# Shaping a nanobody against a ferredoxin

The target was a ferredoxin from Oceanospirillales, and the binder a 124-residue nanobody. All structures and binding outcomes here came from computation, not measurement.

Target sequence: MSLQLSQTPQPGELQLHPERTLLQTLQQAGHPWREACRNGVCGICACKLLVGTIDYKTHLPRGLNQLELDEGLILPCIAYPTSQHMQLDTPRYPK

Starting design: QVKLEESGGGLVQAGGSLRLSCAASERTVSDRAMAWFRQAPGAEREFVAVINPSGRLTYYADSVKGRFTISRDNAKVTVYLQMNNLKREDTAVYFCAVSRYPYFTSLESYYDYWGQGTQVTVSS

The two are predicted to dock like this:
């Protein structure tokens, strides 16, 4: 399972793990990514999903309204990868 | 109670095309992702494609990417699967499904409503 960031100036694939959130993978790879609540309530970690599917498991993305969900926004802090290929856009709220 | 009715299956020669349709009985599913799964004889059901409520986001299994196109018409509460360049490996019963809000997922356990399925058979 692999993750690409659409706006990175350096090419690179991050290895995804089905047992880790997308945020955990990003932060472990050293990408600056804003977060606060880590439970899906605040929406600070939001970014656009360009390619892939996710599982929120026991949390709901309460920090995103229906319009934001329809536009493809996800919360990496509670999202686990479920597809072999994923691509995320830049964070909605950059550091 | 939401009912899903698939149509458009049948027998087709390899290299051919079919278009599947799935009509939902209630407009209340318009805010949900919709997906196609398939099950070949003796196999577990597998994910084929998913589309989000607006139609802007789609995802395909690697086995069908570039050949199949998922689309939806929310006015008709209908999801479609355009299947091109069909192969013998595509022979299966195809099921449409409606996700639990707000999931956009390939995991079948998060799909609340399922159709009865439509048979697609690809010959020679």
């Amino acid at each position: 399972m692999s993750l690409q960031l659409s706006q990175t100036p350096q090419p690179g694939e991050l290895q995804l793990h089905p047992e880790r959130t997308l945020l955990q993978t990003l932060q472990q790879a050293g990408h600056p990514w804003r977060e606060a609540c880590r439970n899906g309530v605040c929406g600070i970690c939001a970014c656009k999903l360009l390619v892939g599917t996710i599982d929120y498991k026991t949390h709901l993305p309460r920090g995103l309204n229906q319009l934001e969900l329809d536009e493809g926004l996800i919360l990496p802090c509670i999202a686990y990868p479920t597809s072999q290929h994923m691509q995320l856009d830049t964070p909605r709220y950059p550091k | 109670q939401v009912k899903l009715e698939e149509s458009g299956g049948g027998l087709v020669q390899a290299g051919g095309s079919l278009r599947l349709s799935c009509a939902a009985s209630e407009r209340t599913v318009s805010d949900r992702a919709m997906a196609w799964f398939r099950q070949a004889p003796g196999a577990e059901r597998e994910f084929v494609a998913v589309i989000n409520p607006s139609g802007r986001l789609t995802y395909y299994a690697d086995s069908v990417k570039g050949r199949f196109t998922i689309s939806r018409d929310n006015a008709k509460v209908t999801v479609y699967l355009q299947m091109n360049n069909l192969k013998r490996e595509d022979t299966a019963v195809y099921f449409c499904a409606v996700s639990r809000y707000p999931y956009f997922t390939s995991l079948e356990s998060y799909y609340d409503y399922w159709g009865q399925g439509t048979q697609v058979t690809v010959s020679s």

Numbering runs sequentially along each chain, not by an antibody scheme. The starting design laid CDR3 along target residues T53 to K57, with binder F104 and T105 hydrogen-bonding to the backbone of target I54. In CDR2, N52 and S54 bonded to the backbone of target D70, while Y59 covered a neighbouring patch. Framework D62 reached target H85. This was the initial working design, against which substitutions were compared.

## 1. Y59D and Y103L

Binder Y59 packed against target V51, G52, T53 and S83; Y103 lay on target Y56 and bonded to the K57 backbone. Predicted affinity fell sharply, and no reliable complex emerged. Burying a carboxylate against an uncharged patch was probably costly, though either substitution could have been responsible.

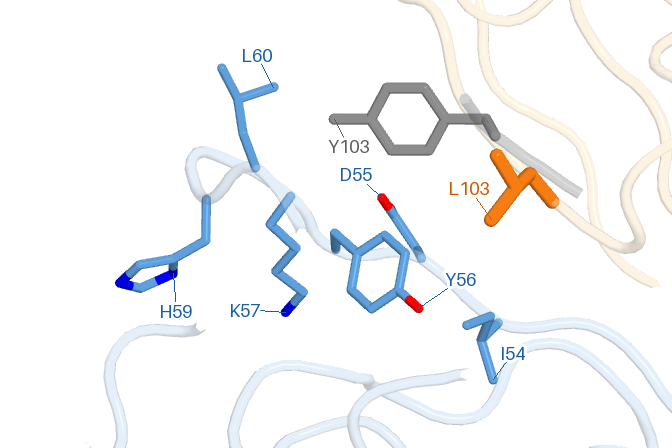
Y103L near target Y56 and K57, with the old side chain gray, the new one orange and target residues blue. Dashes in these pictures mark polar contacts in a single prediction; a bond that most other predictions lack is treated as absent in the text.

## 2. N52F and Y59H

Binder N52 hydrogen-bonded to the backbone of target D70, and Y59 covered target V51 to T53 and S83. Interaction was predicted to be strongly disfavoured, leaving the pose uncertain. Phenylalanine's side chain cannot donate that bond, and histidine offers less packing surface, so both may have contributed.

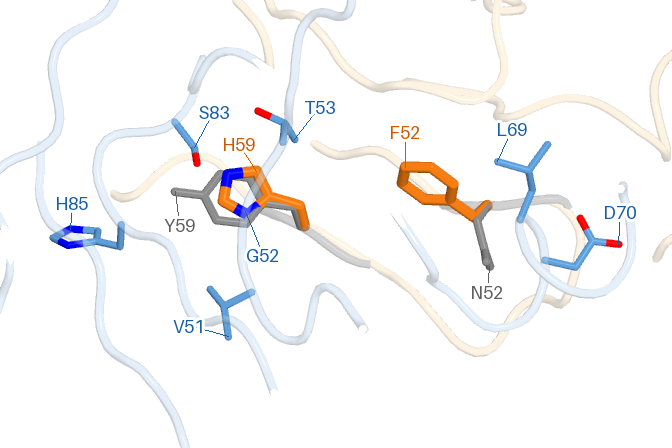
Y59H and N52F, superimposed near target V51, T53 and D70.

## 3. Y101N and F104I

Binder Y101 grazed target Q66 and L69; F104 packed on target L49 and T53 and paired its backbone with I54. The modelled outcome was a large loss of binding, with no dependable placement. Isoleucine's branch beside the backbone may have disturbed that pairing, or the loop may have needed Y101.

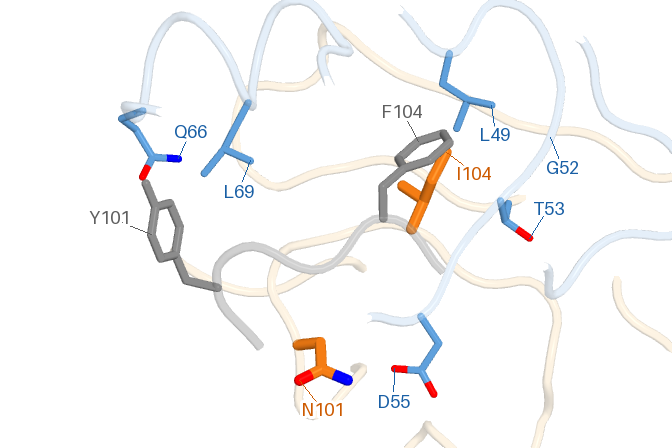
F104I and Y101N near target L49, T53, Q66 and L69.

## 4. L57I and Y101R

Binder L57 rested on target L49, while Y101 only brushed target Q66 and L69. In the computational screen, the pair was predicted to weaken binding greatly, and no convincing pose remained. Such modest contacts did not explain the loss.

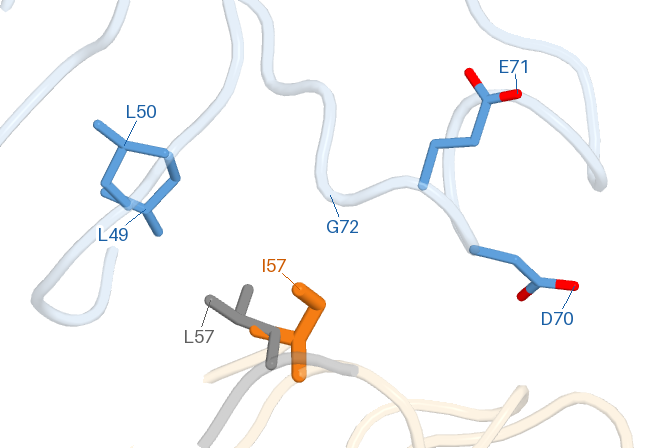
L57I near target L49 and E71.

## 5. D31A and N52Y

Binder D31, in CDR1, had slight contact with target Q66, and N52 bonded to the target's D70 backbone. With these installed, the nanobody was predicted to be a far inferior binder, lacking a credible pose. As in design 2, a bulky ring had displaced a small amide, suggesting limited room beside D70, although D31A could also have mattered.

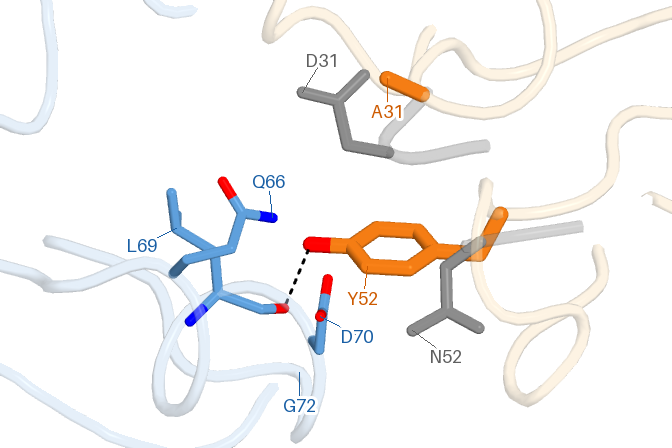
N52Y and D31A near target Q66 and D70.

## 6. P53N and Y103W

Binder P53 just reached target D70; Y103 contacted target Y56 and the K57 backbone. Computed affinity dropped steeply, and the binder could not be placed with confidence. Removing proline may have loosened CDR2, but the two effects could not be separated.

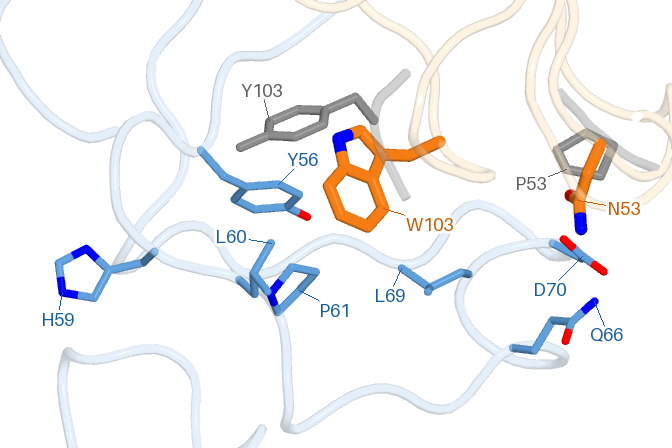
Y103W and P53N, superimposed near target Y56, P61 and D70.

## 7. D31N and L57P

Binder D31 skimmed target Q66, and L57 packed on target L49. The model strongly disfavoured this variant's interaction and gave no trustworthy complex. Proline restricts the backbone and removes an amide hydrogen, so it plausibly distorted CDR2.

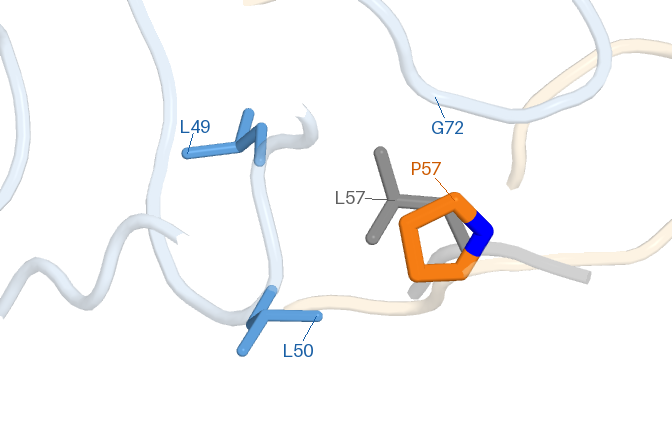
L57P, superimposed near target L49 and L50.

## 8. L57Y and S106Q

Binder L57 touched target L49; S106 nestled against target T53, bonding to it and to the T82 backbone. The predicted outcome was a major loss of binding, without a settled pose. Glutamine may have been too long for those close bonds, or tyrosine too bulky beside target L49.

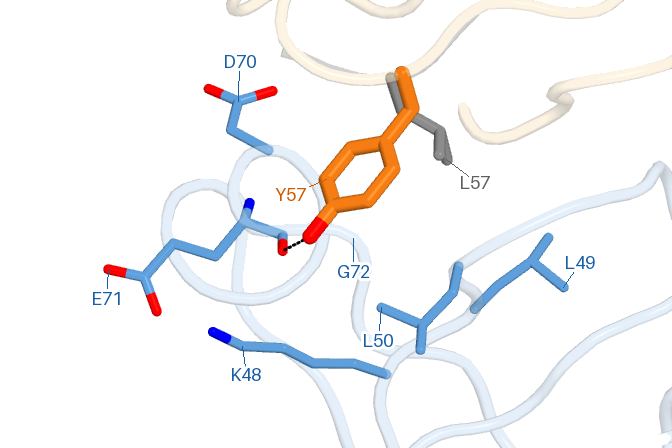
L57Y near target L49, E71 and G72.

## 9. Y103F and Y110D

Binder Y103 met target Y56 and the K57 backbone, while Y110 packed on and bonded to target D55. This pair was predicted to weaken binding severely, and the complex became uncertain. Y103F removed a hydroxyl, and Y110D probably brought repulsion by setting one carboxylate near another.

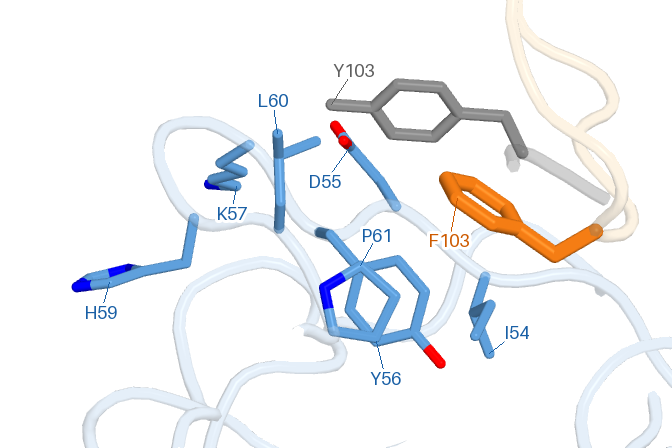
Y103F, superimposed near target Y56, K57 and L60.

## 10. S106N and L107K

Binder S106 bonded to target T53 and the T82 backbone; L107 packed on target D55 and T82. With both substitutions, the nanobody was predicted to be a far superior binder, and it became the working design.

N106 kept serine's contacts and added packing and a further hydrogen bond with target T82. K107 preserved leucine's packing while forming a salt bridge with target D55. A short amide seemed to suit the two threonines, and lysine offered both a hydrocarbon stem and a complementary charge. Neither was tested alone.

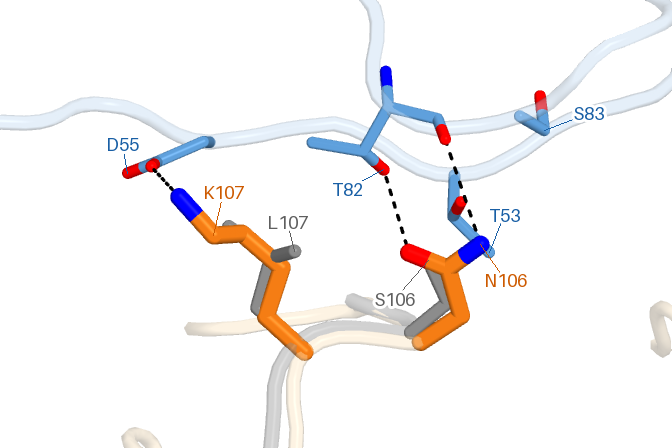
S106N and L107K near target T53, D55 and T82.

## 11. P53Y and F104Q

Binder P53 lightly touched target D70; F104 lay on target L49 and T53, its backbone paired with I54. Predicted affinity decreased greatly relative to the new working design, with no reliable pose. CDR2 may have missed proline's rigidity, and polar glutamine may have suited a partly nonpolar surface poorly.

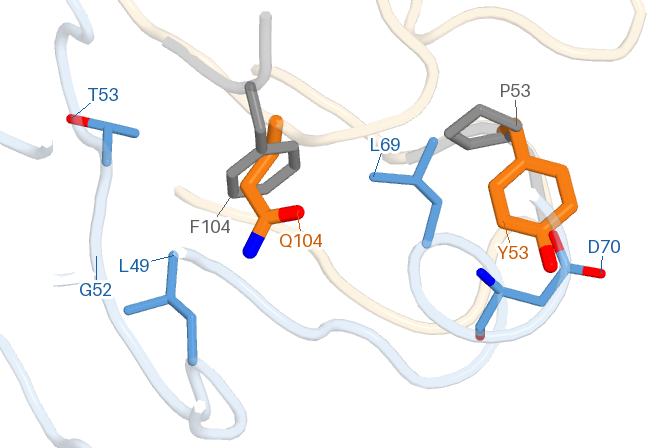
F104Q and P53Y near target L49, T53 and D70.

## 12. P53L and T105V

Binder P53 sat at the edge of target D70, and T105 bonded to the target's I54 backbone. Interaction was computed to be heavily disfavoured, and no clear placement survived. Valine resembles threonine in shape but lacks its hydroxyl, a likely liability here, though proline had again been removed too.

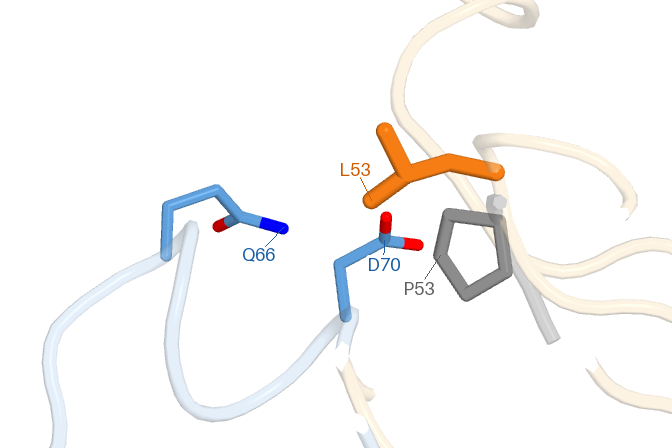
P53L near target Q66 and D70.

## 13. Y103W and F104L

In the working design, binder Y103 bonded to the target's K57 backbone and packed on L60; F104 packed on target L49 and T53 and paired with I54. The modelled outcome was a gain in binding, and both substitutions were carried forward.

W103 gave up the hydrogen bond but spread across target I54, Y56, P61 and L69, a largely hydrophobic surface that plausibly suited its broad ring. L104 retained only the backbone pairing. Elsewhere, binder D31 gained a bond to target Q66 and CDR2 rearranged its bonds to target D70, while binder L57 left target L49 and P102 left target P61. Y103W had also appeared in design 6, so that loss probably reflected P53N or the different background.

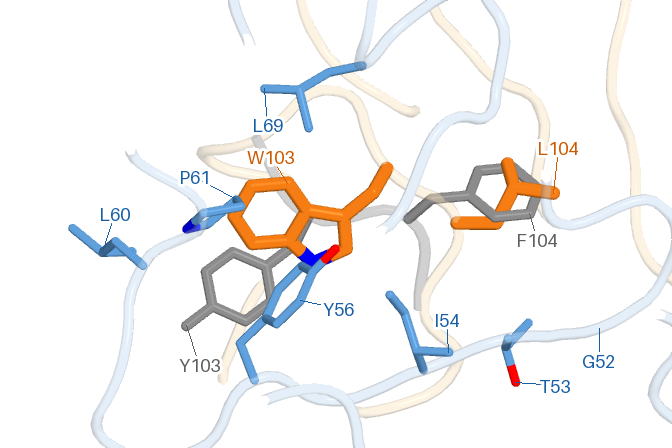
Y103W and F104L, superimposed near target I54, Y56, P61 and L69.

## 14. L57I and Y101V

Binder L57 now only grazed target D70 to G72, and Y101 packed on target L60. The screen predicted weaker binding. I57 packed on target E71, and binder K107 regained its salt bridge to target D55, which had lapsed. However, V101 found no stable contact, and binder D31 and P102 lost their hold on target Q66, as P53 did on D70. Valine was probably too short to stand in for tyrosine.

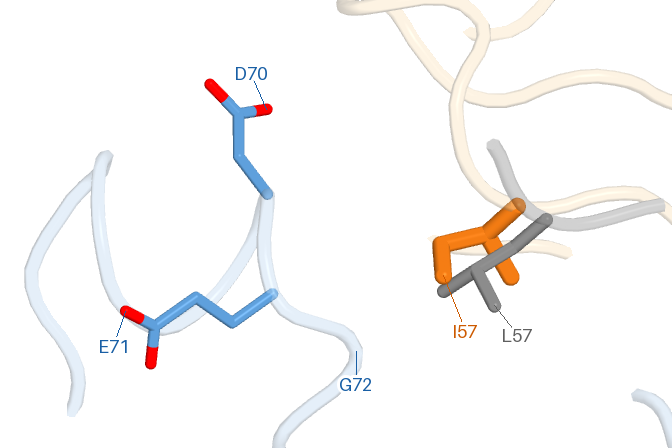
L57I near target D70, E71 and G72.

## 15. L104W and N106Y

Binder L104 paired with the target's I54 backbone, and N106 packed and bonded between target T53 and T82. So altered, the nanobody was expected to be a much poorer binder, with no believable pose. Large rings probably crowded this closely fitted stretch.

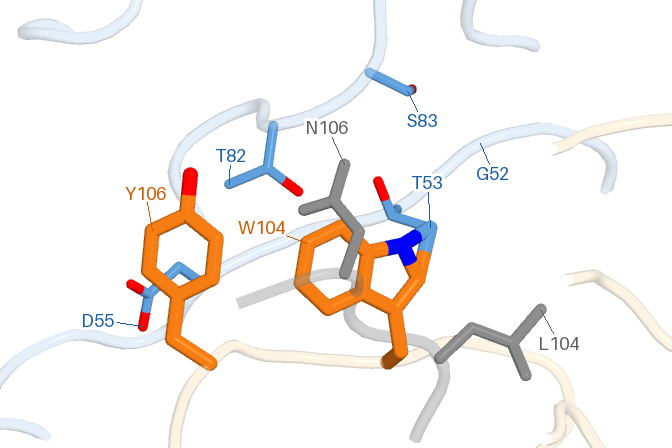
L104W and N106Y near target G52, T53 and T82.

## 16. Y59W and Y101N

Binder Y59 covered target V51, G52, T53 and S83, while Y101 rested on target L60. Predicted affinity decreased markedly. W59 covered the same patch and the K107 salt bridge returned, but N101 made no lasting contact. Binder D62, T105 and Y110 lost bonds to target H85 and the I54 and Y56 backbones, respectively. The larger ring may have shifted the binder, or losing Y101 may have unsettled CDR3.

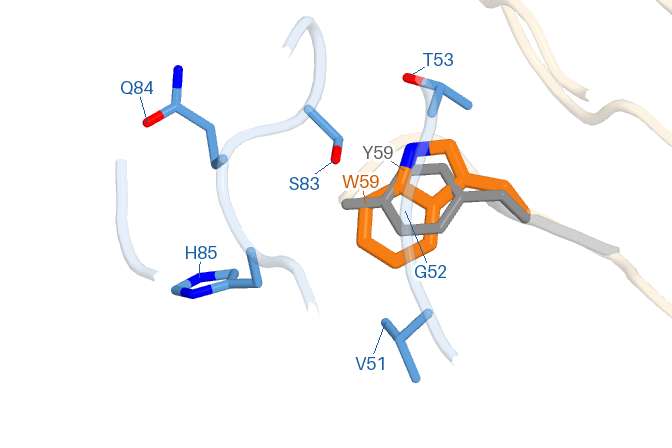
Y59W near target V51, G52, T53 and S83.

## What the predictions favour

Design 13 was the best overall, carrying Y103W, F104L, S106N and L107K. It had a confidently modelled interface and was predicted to bind far better than the start.

Final design: QVKLEESGGGLVQAGGSLRLSCAASERTVSDRAMAWFRQAPGAEREFVAVINPSGRLTYYADSVKGRFTISRDNAKVTVYLQMNNLKREDTAVYFCAVSRYPWLTNKESYYDYWGQGTQVTVSS

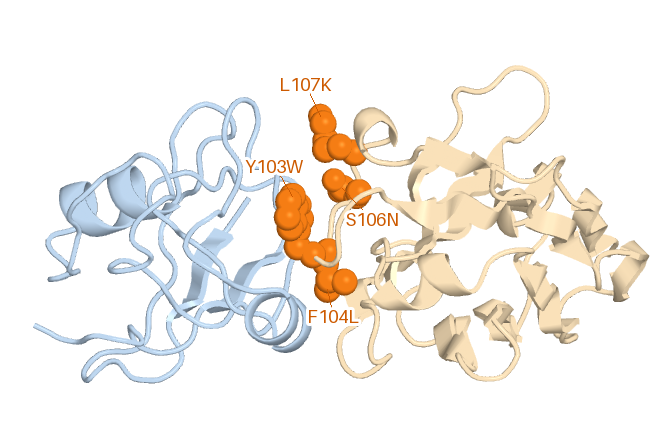
The whole final complex, with the target pale blue, the binder pale orange and side chains differing from the start as orange spheres.

Because substitutions came in pairs, preferences at single positions remain inferences. In CDR3, the predictions favour a broad aromatic at 103 against target I54, Y56, P61 and L69, with leucine at 104 and threonine at 105 bonding to the I54 backbone. They favour a short amide at 106 for target T53 and T82, and lysine at 107 and tyrosine at 110 beside target D55, although the salt bridge was absent from the final model.

They also favour keeping binder Y101 on target L60, Y59 over target V51 to T53, and the compact N52, P53 and S54 around target D70. Changes to avoid include bulky rings at binder positions 52 and 106, acids at 59 and 110, and loss of P53, Y101 or the T105 hydroxyl.